# Side-chain changes in a minibinder against ribosomal protein eL31

The target was the large ribosomal subunit protein eL31 of *Halobacterium salinarum*.

Target sequence: SASEFDDRFVTVPLRDVTKVPSHERAGEAMNIIRQHLAKQFAVDEDAVRLDPSINDAVWSEGNNNPPRKLRVHAGSFAEDGETVVEADYEG

Starting binder sequence: DELERRFLELLRPYASEESARQMFNVFARNVGPRAVEIAREVLAEVKREGRVTRISIMKTFSRRLAQ

Computed backbone of the complex, before any changes:
């Protein structure tokens, strides 16, 4: 039913990655981004699709050193009668 | 009507029909009968920059509307 596209720039804080061992931090950052966007758009986590550019940004300095925050551009799309959230790296 | 059909054909490689209709509504609301022309220009710009995705198309369109 919504006929309008709703997109947003979202800054995702990533400091909670420090709660896991350092070699797991890039993977945890990806989890945090997915969870944050799912909450922001009120969808299940499995409805969030992260463009490879986000992964590239998170892993850019290796698996131990993700950034402290990440800015993404995200929007919701209709797919098979359901809502899918898609996001890519902004900064 | 015919404008929408042409837009959907242009976006077929990149978006489902349902999401392409949503994108069309945004383009048409903002640029009217130029929706297909502008969509072609946006696609060309996105292709030069990297991967063509629904979100990159909308980001580039939004950037063009700002200036």
């Amino acid at each position: 039913s919504a006929s309008e596209f709703d997109d947003r720039f979202v800054t995702v804080p990533l400091r909670d990655v420090t709660k896991v061992p350092s070699h797991e931090r890039a993977g945890e950052a990806m989890n945090i981004i997915r969870q944050h966007l799912a909450k922001q758009f009120a969808v299940d986590e499995d409805a969030v699709r992260l463009d490879p550019s986000i992964n590239d940004a998170v892993w850019s300095e290796g698996n131990n050193n993700p950034p402290r925050k990440l800015r993404v551009h995200a929007g919701s799309f209709a797919e098979d009668g359901e809502t899918v959230v898609e996001a890519d790296y902004e900064g | 009507d015919e404008l929408e059909r042409r837009f959907l054909e242009l976006l077929r490689p990149y978006a489902s029909e349902e999401s392409a209709r949503q994108m069309f509504n945004v383009f048409a609301r903002n640029v009217g009968p130029r929706a297909v022309e502008i969509a072609r220009e946006v696609l060309a710009e996105v292709k030069r920059e990297g991967r063509v995705t629904r979100i990159s198309i909308m980001k580039t369109f939004s950037r063009r509307l700002a200036q």

All structures and effects on binding were predicted by computer, and none was measured.

## The surface around target F5 and F77

The first round changed M to Y at position 23, in the binder's second helix, where methionine lay against target F77. The change was predicted to be strongly deleterious. The binder could no longer be placed reliably on the target, so no new contacts could be read, but a rigid ring may have been too bulky for the space that methionine had filled.

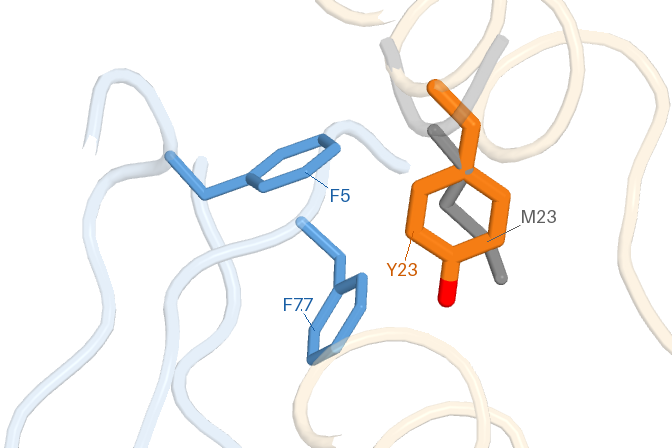
M to Y at binder position 23 beside target F5 and F77, with the old side chain in gray, the new one in orange and target residues in blue. The close-ups each come from a single predicted structure, whose polar contacts are dashed; the description keeps to bonds found in a majority of the models.

Round two changed M to F at position 58, in the fourth helix, where methionine touched target F5 and F77. This was predicted to be deleterious relative to the starting design. Binder F58 still reached both rings, but binder S19 lost its contact with target F77, although the second helix gained contacts with target A2, A78 and D80. The stiffer side chain perhaps shifted the binder into a poorer fit.

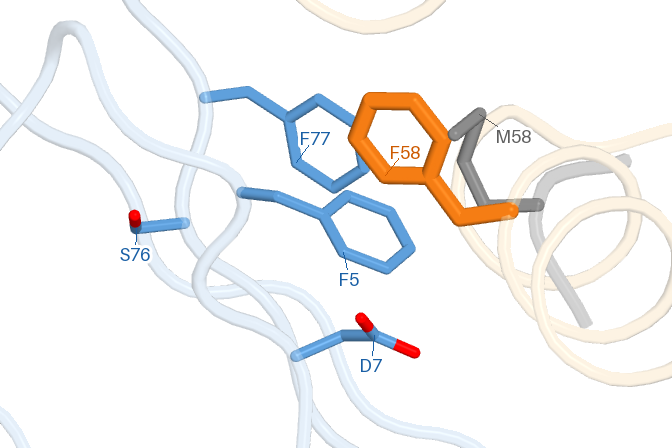
M to F at binder position 58, with target F5, D7, S76 and F77.

Round three combined R to Y at position 54, I to Y at position 55 and S to H at position 62. Binder R54 had rested on target F77 and formed salt bridges with E79 and E86, close to the like charge of target R49. Binder I55 had touched target H73, A74, F77, E86 and D88, while S62 only grazed target D7. Together the changes were predicted to be strongly deleterious. No dependable complex emerged; losing the salt bridges was a plausible cause, but could not be separated from the other effects.

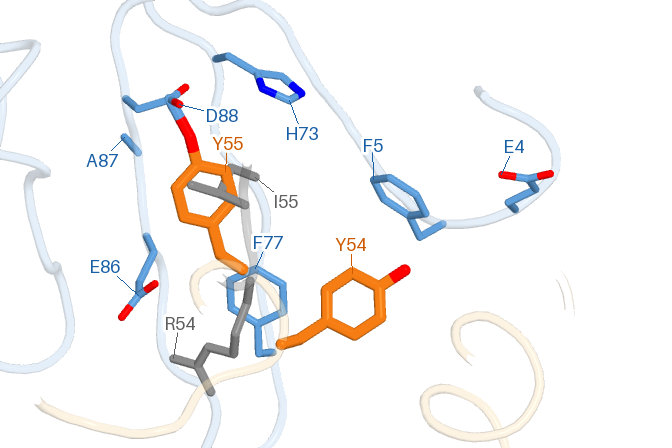
R to Y at binder position 54 and I to Y at position 55, with target residues including F5, H73, F77, E86 and D88.

In round four, E to Y at position 18 accompanied Q to M at position 22. Binder E18 had touched target A78 and hydrogen-bonded to the backbone of D80 and G81, and binder Q22 had bonded to the backbone of target A78. The predicted effect was strongly deleterious, leaving the starting design as the current lead. The binding geometry became uncertain, possibly because these polar side chains had helped align the second helix with the target's backbone.

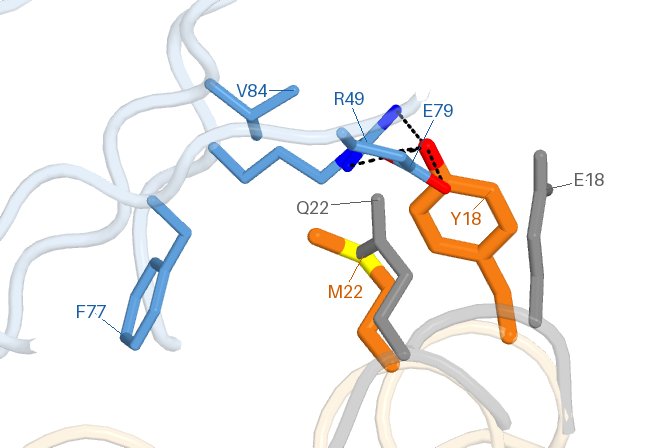
E to Y at binder position 18 and Q to M at position 22, with the old binder overlaid on the new pose near target R49, F77, E79 and V84.

## The target strands bearing H73 and D88

Round five changed only I to A at position 55, where isoleucine lay across target H73, A74, F77, E86 and D88. Alanine was predicted to be strongly deleterious, and the binder had no well-defined position. A methyl group probably could not supply the nonpolar bulk needed to seat the helix on these strands.

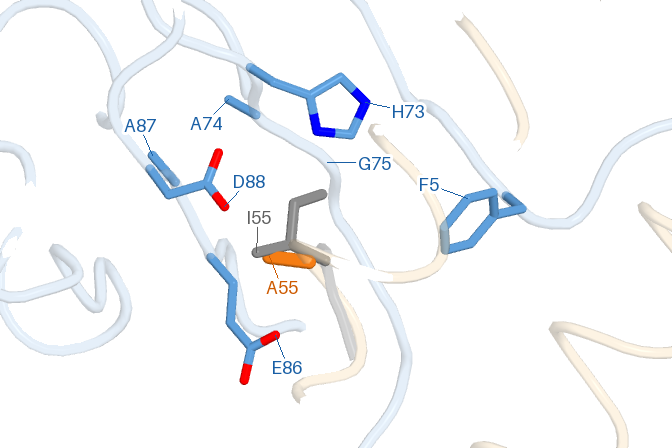
I to A at binder position 55, with target F5, H73 to G75 and E86 to D88.

Round six brought L to R at position 3, I to F at position 55 and S to R at position 62. Binder L3 had no lasting target contact, I55 occupied the site just described, and S62 brushed target D7. The set was predicted to be slightly beneficial and became the current lead. Binder F55 kept the contacts of isoleucine and added target F5, G75 and A87, while binder R62 formed a salt bridge with target D7 and R3 found no steady partner. The wider packing or the new charge pair could have supplied the small gain.

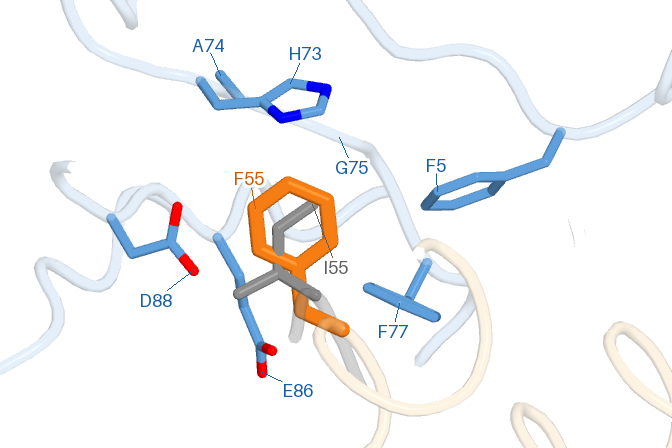
I to F at binder position 55, with target F5, H73 to G75, F77, E86 and D88.

Round seven paired S to V at position 19, where serine touched target F77, with F to I at position 55, where the ring spanned target F5 and both strands. The pair was predicted to be beneficial, and both changes were carried forward. Binder V19 lay against target F77 and E79, whereas the restored I55 covered a smaller patch, target A74 and E86 to D88. Binder Q22 and K59 gained contacts, and E18 lost some. Valine may have covered the F77 ring better than polar serine had, although its contribution was not isolated.

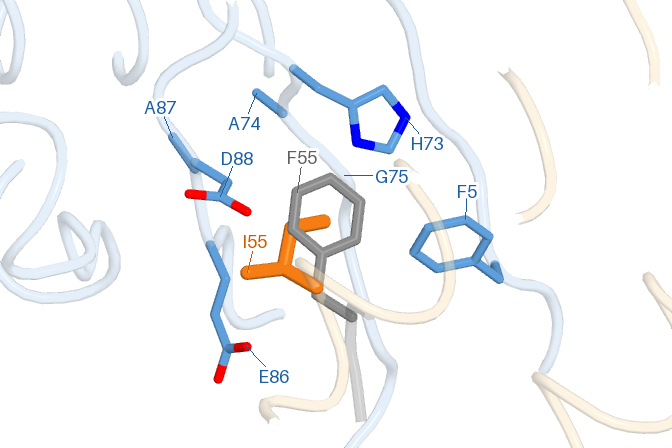
F to I at binder position 55, with target F5, H73 to G75 and E86 to D88.

Round eight changed K to N at position 59. The lysine had touched target H73, formed a salt bridge with D88 and hydrogen-bonded to the backbone of Y89. The change was predicted to be about neutral and was not kept. Binder N59 still touched target H73 and hydrogen-bonded to D88 and E90. These bonds may have offset the losses, which included the packing of binder R62 against target D7 and F9 and the salt bridge from binder R63 to target E90.

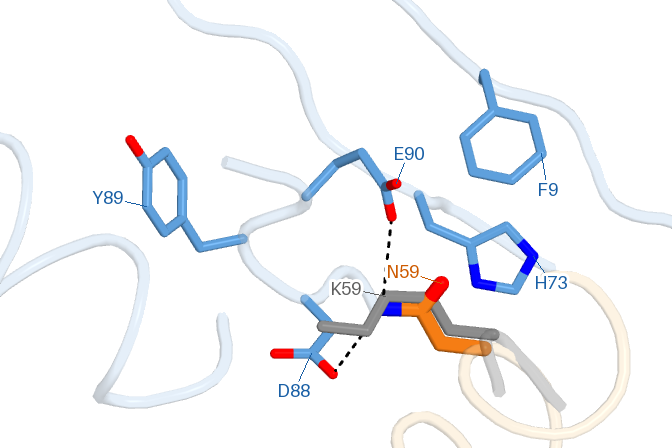
K to N at binder position 59, with target F9, H73 and D88 to E90.

Round nine combined D to E at position 1, V to L at position 19 and I to T at position 55. Binder D1 had no stable partner on the target, V19 touched target F77 and E79, and I55 touched target A74 and E86 to D88. A strongly deleterious effect was predicted, with no trustworthy arrangement of the chains. A smaller, more polar residue at 55 was a likely contributor, given the alanine result, but leucine might also have crowded target F77.

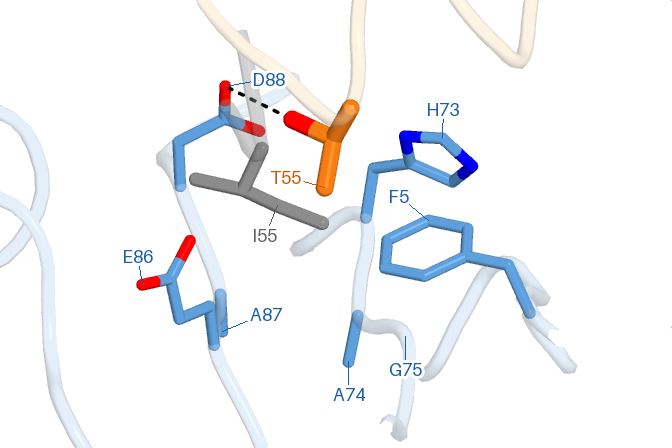
I to T at binder position 55, with target F5, H73 to G75 and E86 to D88.

## The acidic surroundings of the aromatic patch

Round ten introduced E to P at position 17, T to S at position 53 and R to I at position 62. Binder E17 made no persistent target contact, T53 scarcely reached target D51, and R62 lay against target F9 and formed a salt bridge with D7. Predicted to be beneficial, this combination became the current lead. Binder S53 hydrogen-bonded to target D51, I62 touched target F5 and D7, and M58 regained contact with target F77; P17 did not engage the target. The added packing and hydrogen bond may have outweighed the lost salt bridge, though no single change could be credited.

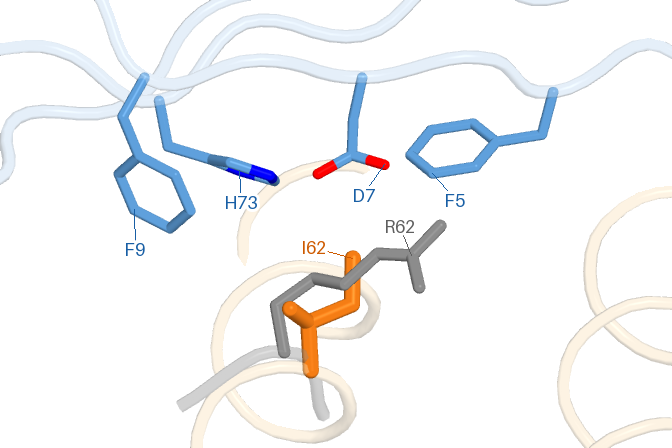
R to I at binder position 62, with target F5, D7, F9 and H73.

Round eleven changed Q to N at position 22, V to H at position 26 and R to K at position 54. Binder Q22 had touched target E4 and bonded to the A78 backbone, V26 had rested on target F5, and R54 had bridged target E79 and E86 while lying against F77. These changes were predicted to be strongly deleterious, and the complex could not be modelled with confidence. Asparagine may have been too short, histidine too polar or bulky, or lysine unable to span the carboxylates as arginine had.

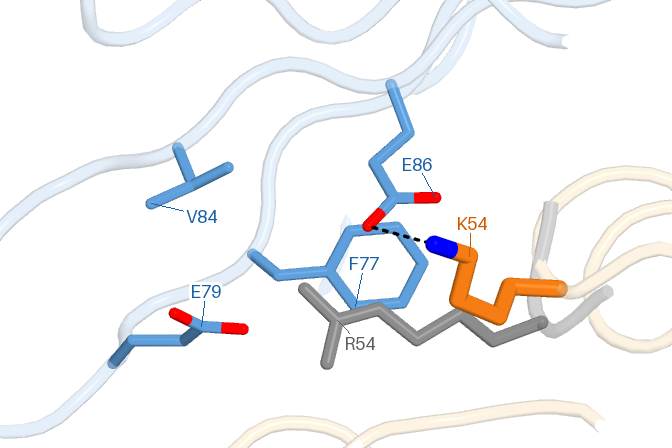
R to K at binder position 54, with target F77, E79, V84 and E86.

Round twelve changed P to E at position 13, in a loop, and R to K at position 48, in the third helix. Neither old residue touched the target consistently. The predicted effect was roughly neutral, and the current lead was retained. The new residues also lacked steady contacts, which probably explained the small difference.

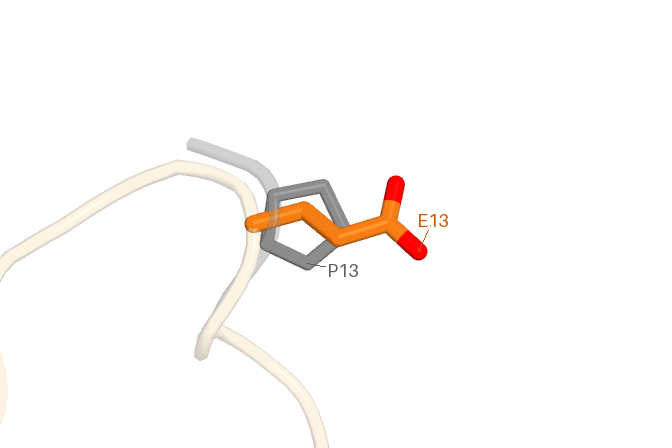
P to E at binder position 13, with no target residue near enough to be drawn.

Round thirteen combined R to V at position 29, I to V at position 55 and K to M at position 59. Binder R29, originally paired with target E4, by then had no regular contact. Binder I55 touched target F5 and E86 to D88, and K59 engaged target H73, D88 and the Y89 backbone. The set was predicted to be strongly deleterious and gave no reliable binding mode. Valine may have underfilled its site, and methionine, unlike asparagine, could donate no side-chain hydrogen bond to the target's acids.

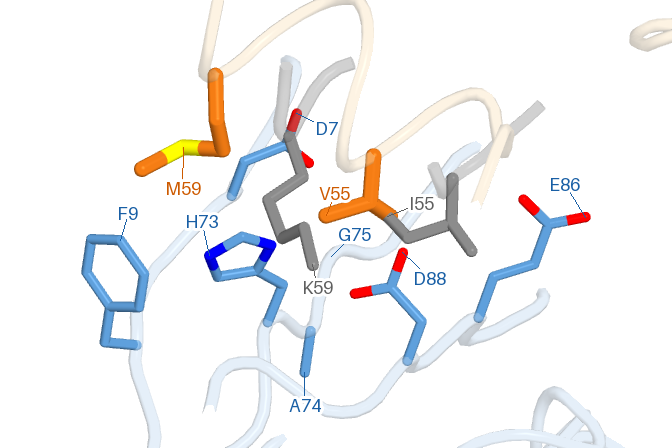
I to V at binder position 55 and K to M at position 59, with target residues including H73, A74, E86 and D88.

Round fourteen changed S to K at position 56, where serine made only glancing contact with target D88. Lysine was predicted to be slightly beneficial and was kept. It lay against target D88 and formed salt bridges with both D51 and D88, suggesting that its length and positive charge suited acids that serine could hardly reach.

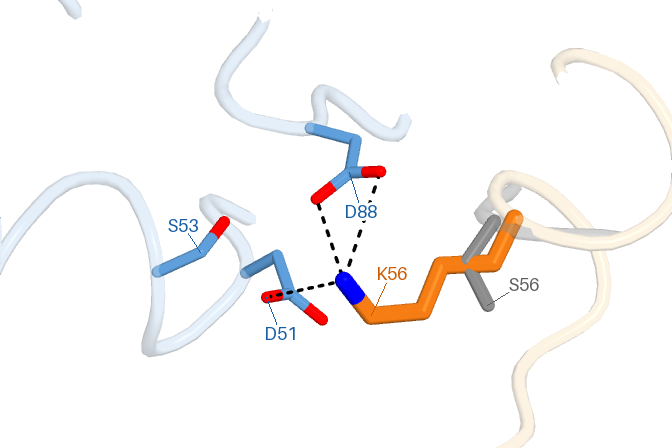
S to K at binder position 56, with target D51, S53 and D88.

## The interface as a whole

The design from round fourteen was the best overall, with a confidently modelled interface predicted to be far better than the starting one. It carried L to R at position 3, E to P at position 17, S to V at position 19, T to S at position 53, S to K at position 56 and S to I at position 62.

Final binder sequence: DERERRFLELLRPYASPEVARQMFNVFARNVGPRAVEIAREVLAEVKREGRVSRIKIMKTFIRRLAQ

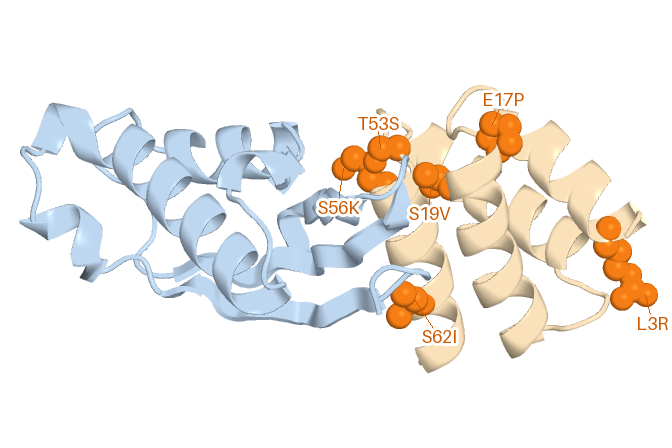
The final complex, with the target in pale blue, the binder in pale orange and side chains that differ from the start as orange spheres.

The predictions favored a binder that covered target F5 and F77 with medium-sized nonpolar side chains: valine at 19 and 26, methionine at 23 and 58, and isoleucine at 55. Position 55 gave the clearest evidence of a need for bulk, since alanine alone was strongly deleterious there, whereas phenylalanine was accommodated. Threonine, valine and tyrosine at 55 appeared only in deleterious combinations.

Around this center, the predictions favored positive or hydrogen-bonding groups facing the target's acids. Binder R54 met target E79 and E86, binder R51 and K56 met target D51, binder K56 and K59 met target D88, and binder K59 and R63 met target E90. Asparagine served about as well as lysine at 59, while binder E18 and Q22 held the target's backbone at D80 and A78, respectively. The predictions disfavored tyrosine at 23, phenylalanine at 58, a small residue at 55, and combinations that replaced Q22 or R54.